# Side-chain replacements in a minibinder against a Bacteroidota four-helix bundle protein

A lone tryptophan marks one end of the binding site on this target, a four-helix bundle protein from Bacteroidota. Beyond it runs a strip of leucines and aromatic rings, bordered by lysines and glutamates.

Target sequence: MRDYQKLDVWKKSHLMVLYVYKFILPDFPAHEKYDLQSQVKRAAYSVPLNIVEGAGRRTEKDFAHFLDNALGSVQEMEYACFLAKDLEYLEESKYLEIYKMVGEVKAMLIGLIKHLRP

Starting 75-residue minibinder: DERLEELKKRGKELAKQRKKEGLSEEELEYILEQLDKILEEVEKVDNFFDQESVKLIIKAFEIKIEVVKKIKELQ

In silico complex, binder last:
Amino acid sequence: MRDYQKLDVWKKSHLMVLYVYKFILPDFPAHEKYDLQSQVKRAAYSVPLNIVEGAGRRTEKDFAHFLDNALGSVQEMEYACFLAKDLEYLEESKYLEIYKMVGEVKAMLIGLIKHLRP
Amino acid sequence: DERLEELKKRGKELAKQRKKEGLSEEELEYILEQLDKILEEVEKVDNFFDQESVKLIIKAFEIKIEVVKKIKELQ
Repeated sequence: MRDYQKLDVWKKSHLMVLYVYKFILPDFPAHEKYDLQSQVKRAAYSVPLNIVEGAGRRTEKDFAHFLDNALGSVQEMEYACFLAKDLEYLEESKYLEIYKMVGEVKAMLIGLIKHLRP
Repeated sequence: DERLEELKKRGKELAKQRKKEGLSEEELEYILEQLDKILEEVEKVDNFFDQESVKLIIKAFEIKIEVVKKIKELQ
């Protein structure tokens, strides 16, 4: 069982979620509250939550399974933010920052999963 | 704690610098680089969960957004 607080990928994903809540979610129009905004929100917080749950598991197989779920969530958020940019809900400066953070988290998840599943 | 206070001091200086009129693209990119370093270093502080760390992170991102916007306006 791992201390998730020592995982770099968790720290990066936490920063990503803070950014989404403070600077991404407020830009959505009211009509997206239960649609695209909700999807971005759910995908964002699901990333660190899956990492935390996986870190609490006894086997590396179970840990990797939860990291797969986290990876899926970060990929979902990647598209949803890209769509929000194309719909002009997000200005490019904000999109570029979240794009960078998503890429970092995704790469870290892929590397960690590969380490757990040689 | 002392590392976090140093980062907060650096952040306050960058917050003042970004408000100056007539900054060049090079000066704005330097501010952006320094903000990226603050964000990287805050991940390494012992009290990463501290509300003071969270406030610094949010402020750093806020300034980054403003600086990137200014850079785009010069291009």

All structures and binding effects here are computed rather than measured, and may be mistaken.

Initially, binder helix 2 meets target K11, K12, L15 and K100, the following loop covers target W10, and helix 3 crosses target Y19 and F23. Each mutant is made from, and compared with, the incumbent, the best design so far.

## F48Q and E62I

With F48Q and E62I, the mutant is predicted to bind far worse. Binder loop residue F48 nestles against target W10, K11, H14 and L15, while E62 in helix 3 touches target F23. The mutant cannot be placed reliably, but polar glutamine plausibly suits that first patch less well than a phenyl ring.

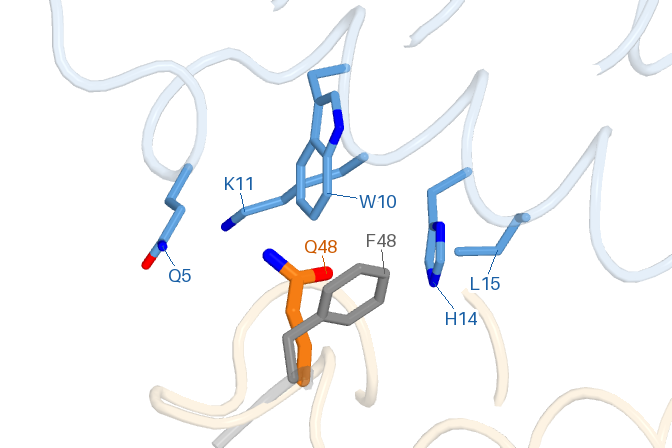
F48Q overlaid on the incumbent's pose near target W10, K11, H14 and L15, with the old side chain gray, the new orange and target residues blue. Throughout, dashed lines are the polar contacts of just the one model drawn; a bond that most other predictions lack is treated as absent in the text.

## F48W, I58W, K64D and K69V

Together, F48W, I58W, K64D and K69V are expected to hurt greatly. In the incumbent's helix 3, I58 rests on target K22 and F23, while K64 and K69 form salt bridges with target E97 and E91. No dependable complex emerges. The tryptophans may crowd the interface, and aspartate could repel E97.

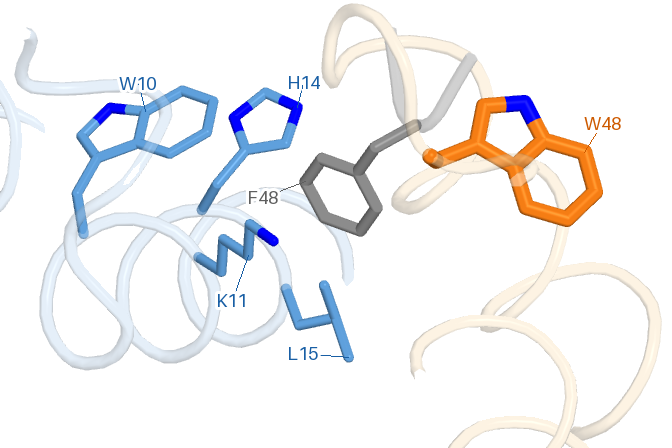
F48W overlaid on the incumbent's pose beside target W10, K11, H14 and L15.

## I58M and F61D

The pair I58M and F61D is predicted to be severely damaging. Binder F61, midway along helix 3, lies against target Y19, F23, E97 and M101. The new contacts are uncertain, although burying a carboxylate there seems costlier than exchanging nonpolar side chains at position 58.

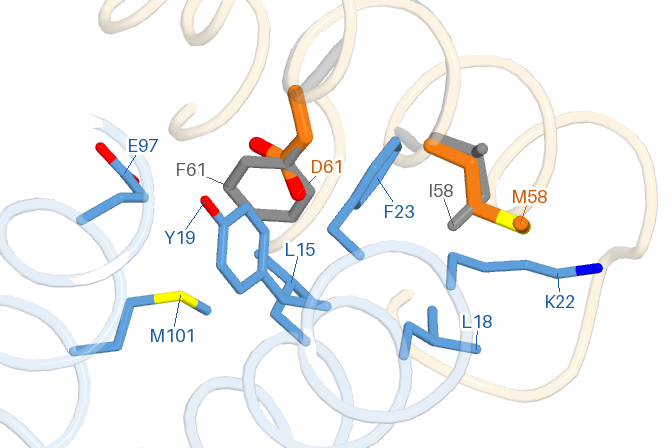
F61D and I58M overlaid on the incumbent's pose near target Y19, K22, F23 and M101.

## F48Q, F61L, I65H and V68G

The mutant carrying F48Q, F61L, I65H and V68G is predicted to bind worse. Further along helix 3, the original I65 touches target Y19, F23 and K94, and V68 touches target S93. The replacements shed nonpolar surface across the interface, a possible cause that the unreliable pose cannot confirm.

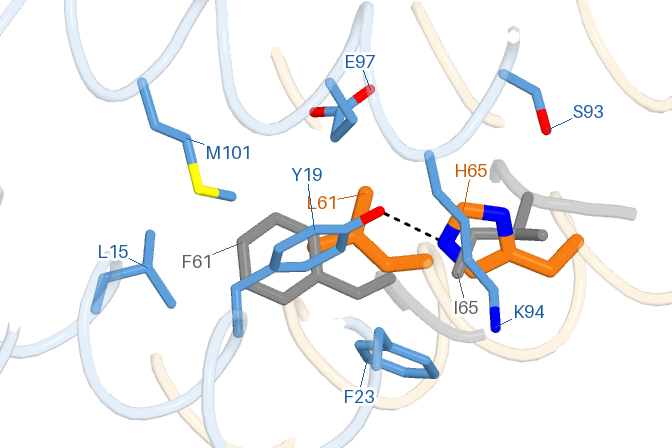
F61L and I65H beside target Y19, F23, K94 and M101.

## L39I, F49H, I57F and K72A

Combining L39I, F49H, I57F and K72A is expected to hurt. Binder loop position 49 loses its hold on target Q5 and W10, and position 39 in helix 2 no longer grazes target L15. In helix 3, F57 still meets L15, but A72 forfeits a salt bridge to target E92. Binder V45 gains a backbone hydrogen bond to target K11, apparently too little to offset losses that include binder D36's salt bridge to target K100.

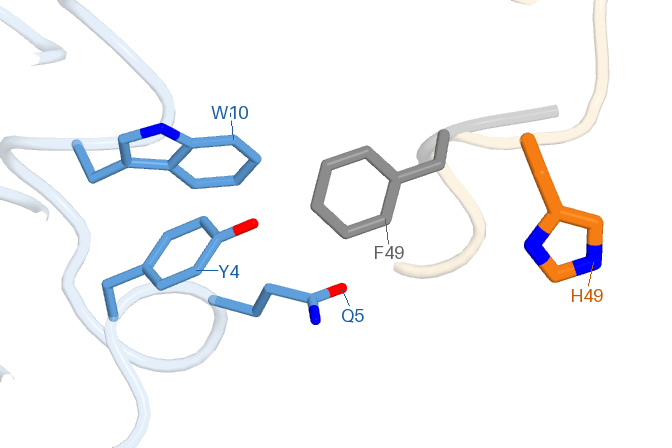
F49H beside target Y4, Q5 and W10.

## F48Y and E62N

F48Y with E62N is predicted to be damaging. Binder Y48 hydrogen-bonds to the backbone of target K11 but gives up packing against W10, H14 and L15, although binder F49 picks up H14. Since N62 still touches target F23, the altered loop packing is the likelier cause.

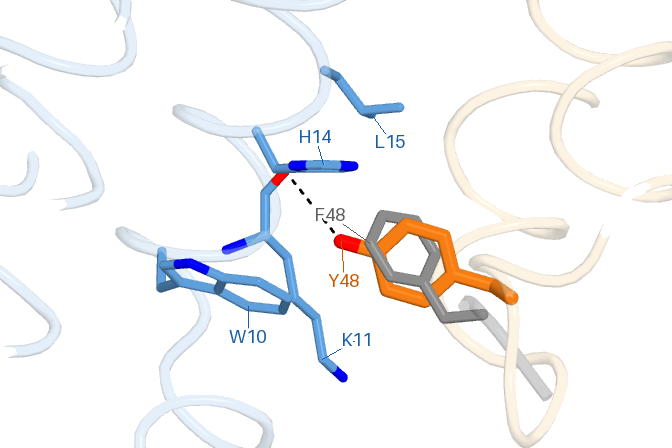
F48Y beside target W10, K11, H14 and L15.

## E43M and V68I

With E43M and V68I, the mutant is predicted to bind better, and both are carried forward. In helix 2, M43 keeps the backbone hydrogen bond to target K11 and now packs against it as well as K12 and L15. Binder E40 takes over the salt bridge to K12, while I68 still touches target S93. Methionine may suit the hydrocarbon stems of these lysines, leaving a neighbor to pair with the charge.

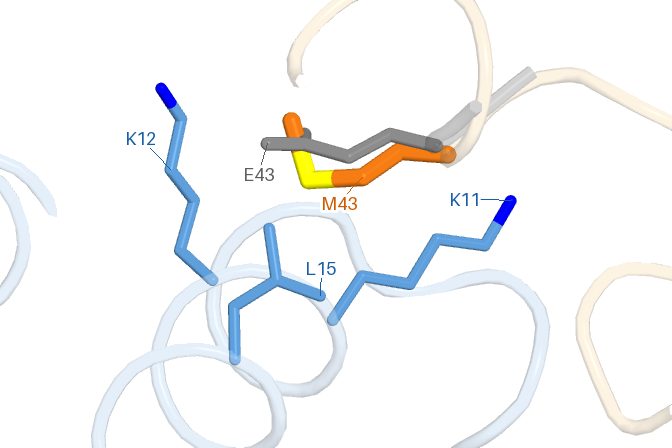
E43M beside target K11, K12 and L15.

## F49E and I65V

F49E and I65V together are expected to hurt badly, and the mutant's placement is unresolved. Glutamate would bring a charge to where binder F49 covers target W10, and the shorter valine may reach target Y19 and F23 less well.

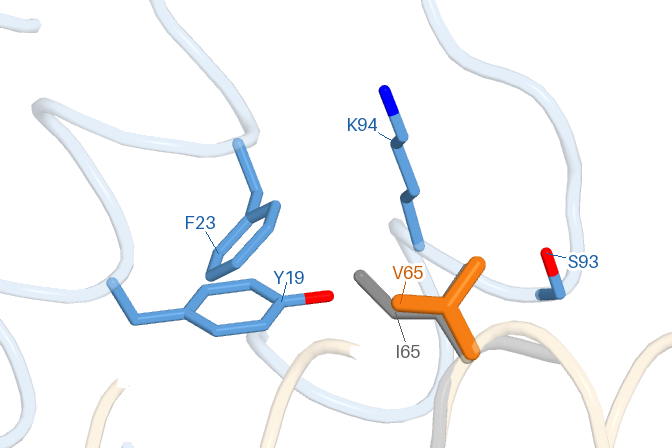
I65V overlaid on the incumbent's pose near target Y19, F23 and K94.

## F49L and I65N

The pair F49L and I65N is predicted to be advantageous, and this mutant becomes the incumbent. Binder L49 stays against target W10 and exchanges Q5 for H14. Binder N65 leaves target F23 and K94 but adds a hydrogen bond to Y19, whose hydroxyl is a natural partner for an amide. Either change might outweigh the packing that binder F61 and K64 lose against target E97.

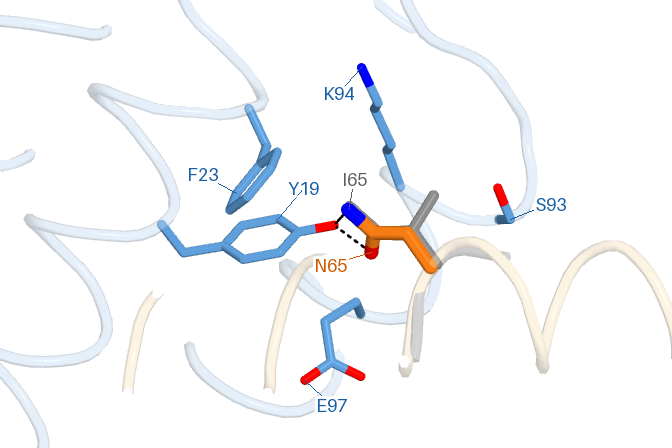
I65N beside target Y19, F23 and K94.

## F61G and N65F

With F61G and N65F, the mutant is predicted to bind much worse. Glycine removes the ring covering target L15, Y19, F23 and M101 and may loosen helix 3, while phenylalanine cannot supply the hydrogen bond to Y19. No trustworthy pose separates these effects.

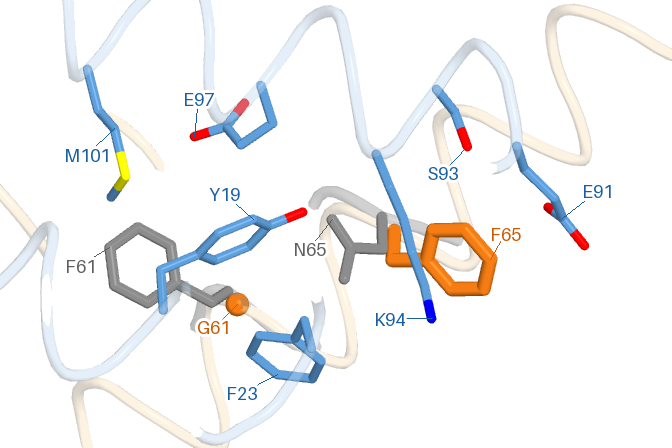
N65F and F61G beside target Y19, F23, E97 and M101.

## K64H and N65F

K64H with N65F is predicted to be highly damaging. The incumbent's K64 pairs with target E97, despite the like charge of target K100 nearby. The new geometry is uncertain, but shorter, mostly neutral histidine probably sacrifices that bridge, compounding the lost hydrogen bond to target Y19.

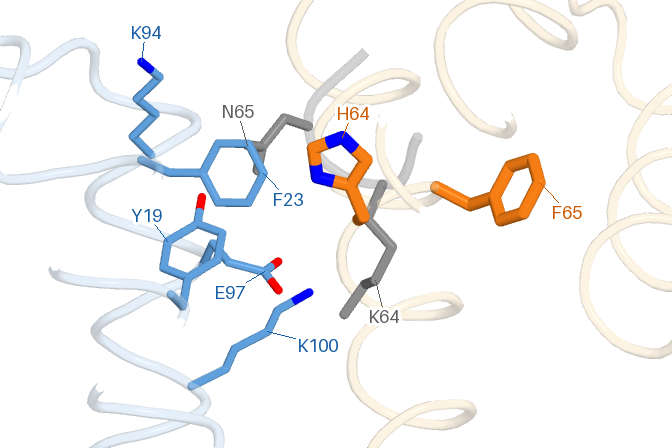
K64H and N65F beside target Y19, E97 and K100.

## M43Y and F48W

Introducing M43Y and F48W is expected to hurt greatly. Binder Y43 forms hydrogen bonds with target D8 but loses the backbone bond to K11, while W48 retains target W10, K11 and H14. Neither touches target L15 any longer, suggesting that these larger rings fit poorly around it.

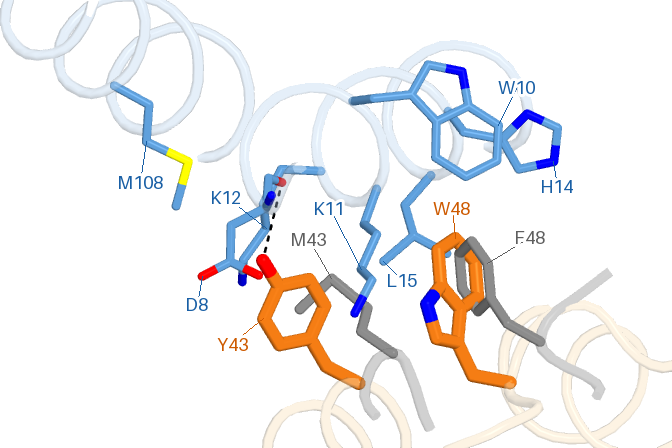
M43Y and F48W beside target D8, W10, K11 and L15.

## F48A, V54F, K64H and N65A

The mutant with F48A, V54F, K64H and N65A is predicted to bind far worse. The alanines remove the ring beside target W10 and the amide beside Y19, histidine endangers the bridge to target E97, and phenylalanine adds bulk where V54 in helix 3 meets target L18. Without a settled pose, the cause remains open.

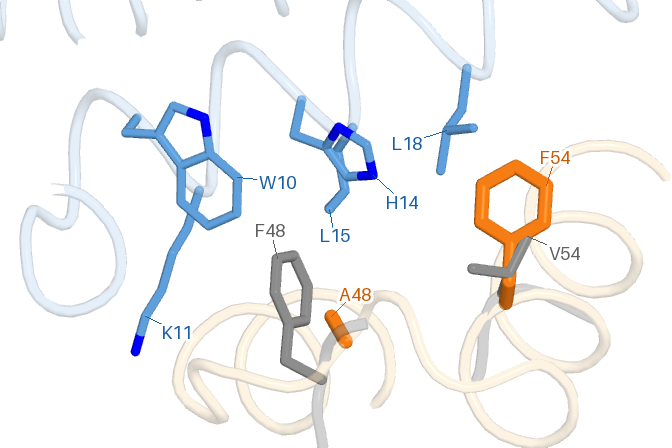
F48A and V54F overlaid on the incumbent's pose near target W10, H14, L15 and L18.

## M43E and F61L

M43E and F61L together are predicted to be severely damaging. Position 43 reverts to its starting glutamate beside target K11 and K12, and branched leucine may fit poorly among target L15, Y19 and F23. Both readings are tentative because the complex is poorly defined.

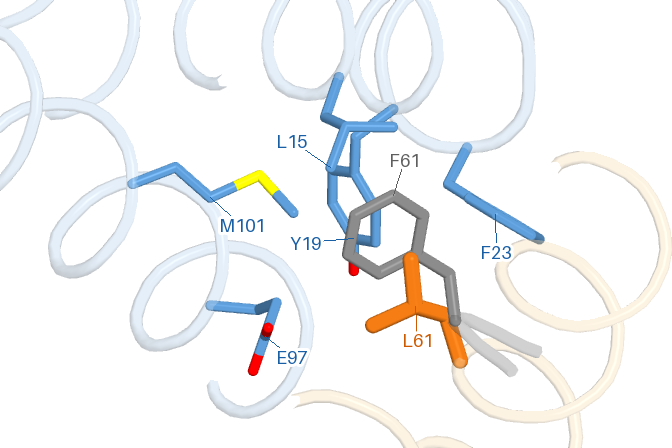
F61L beside target L15, Y19, F23 and M101.

## M43W and F61S

With M43W and F61S, the mutant is predicted to bind much worse. It has no reliable docked arrangement. Tryptophan may be too bulky beside target K11 and K12, while small, polar serine would leave target Y19 and F23 poorly covered.

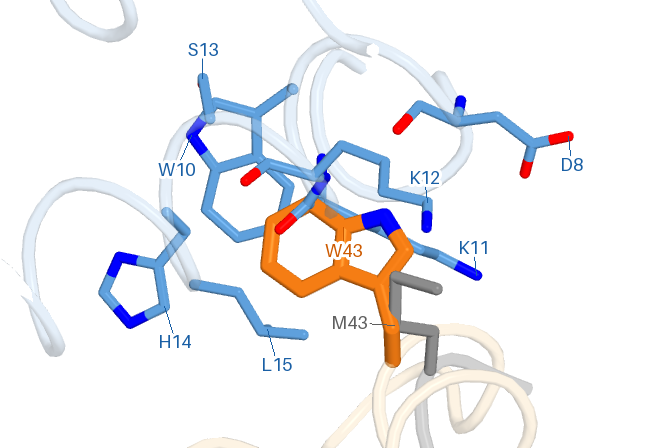
M43W overlaid on the incumbent's pose near target D8, K11, K12 and L15.

## R10I, Q51K, V54E and F61M

Combining R10I, Q51K, V54E and F61M is expected to help, and all four pass into the incumbent. Binder M61 keeps target L15, Y19 and F23 but releases M101, and its flexible chain may fit where leucine's cannot. Binder positions 10 (helix 1) and 51 (helix 3) make no lasting target contact before or after, and E54 leaves target L18.

Elsewhere, binder I68 reaches target E97, K69 forms a salt bridge with target E91 and K72 meets target L96, while I57 loses L18. No single replacement can be credited with the gain.

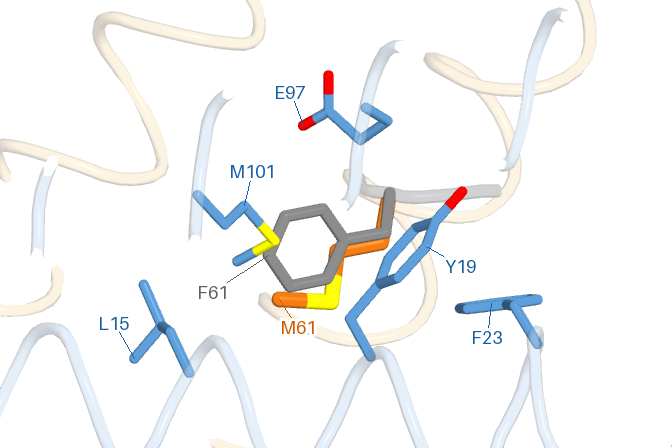
F61M beside target L15, Y19, F23 and M101.

## N65Y and I68R

The mutant carrying N65Y and I68R is predicted to bind worse. Binder Y65 abandons target Y19 for a hydrogen bond to E91 and packing that extends to S93 and K94. Binder R68 pairs with target E97 but approaches the positive K100. Binder K69 also loses its bridge to E91 and K72 its contact with target L96, so the new interactions seem to cost more than they return.

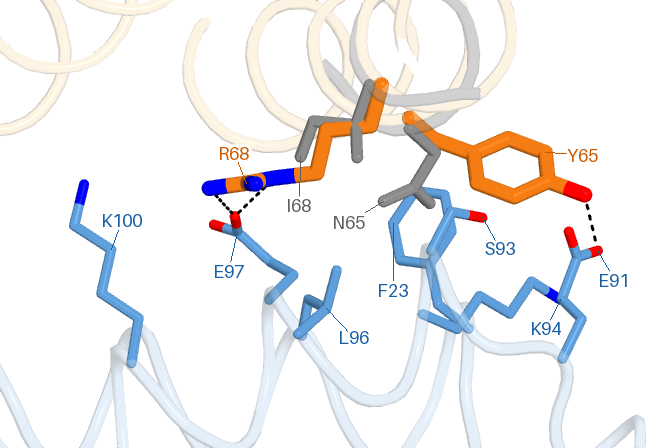
N65Y and I68R beside target E91, S93, K94, E97 and K100.

## The resulting design

The best design overall carries R10I, E43M, F49L, Q51K, V54E, F61M, I65N and V68I. It is predicted to bind far better than the start, with a confidently modelled interface.

Final sequence: DERLEELKKIGKELAKQRKKEGLSEEELEYILEQLDKILEEVMKVDNFLDKESEKLIIKAMEIKNEVIKKIKELQ

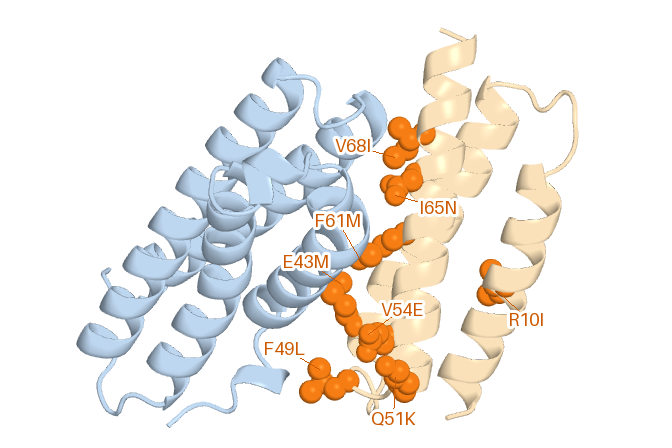
The whole final complex, with the target pale blue, the binder pale orange and side chains that differ from the start as orange spheres.

## What the target wants from a binder

Every mutant combines replacements, so preferences at single positions are inferred. The predictions favor nonpolar cover over target W10, L15, Y19 and F23: phenylalanine at binder position 48, leucine at 49, isoleucine at 57 and 58, and flexible methionine at 43 and 61. Around this core they favor asparagine at 65 to hydrogen-bond with target Y19, and salt bridges from binder D36, E40, K64 and K69 to target K100, K12, E97 and E91, respectively.

The predictions disfavor replacing binder F48, even with another aromatic, and giving up K64. They also count against large rings at 43 or 65, glutamate or histidine at 49, and leucine, glycine, serine or aspartate at 61. A new hydrogen bond appears to be a poor trade when it costs packing against target L15.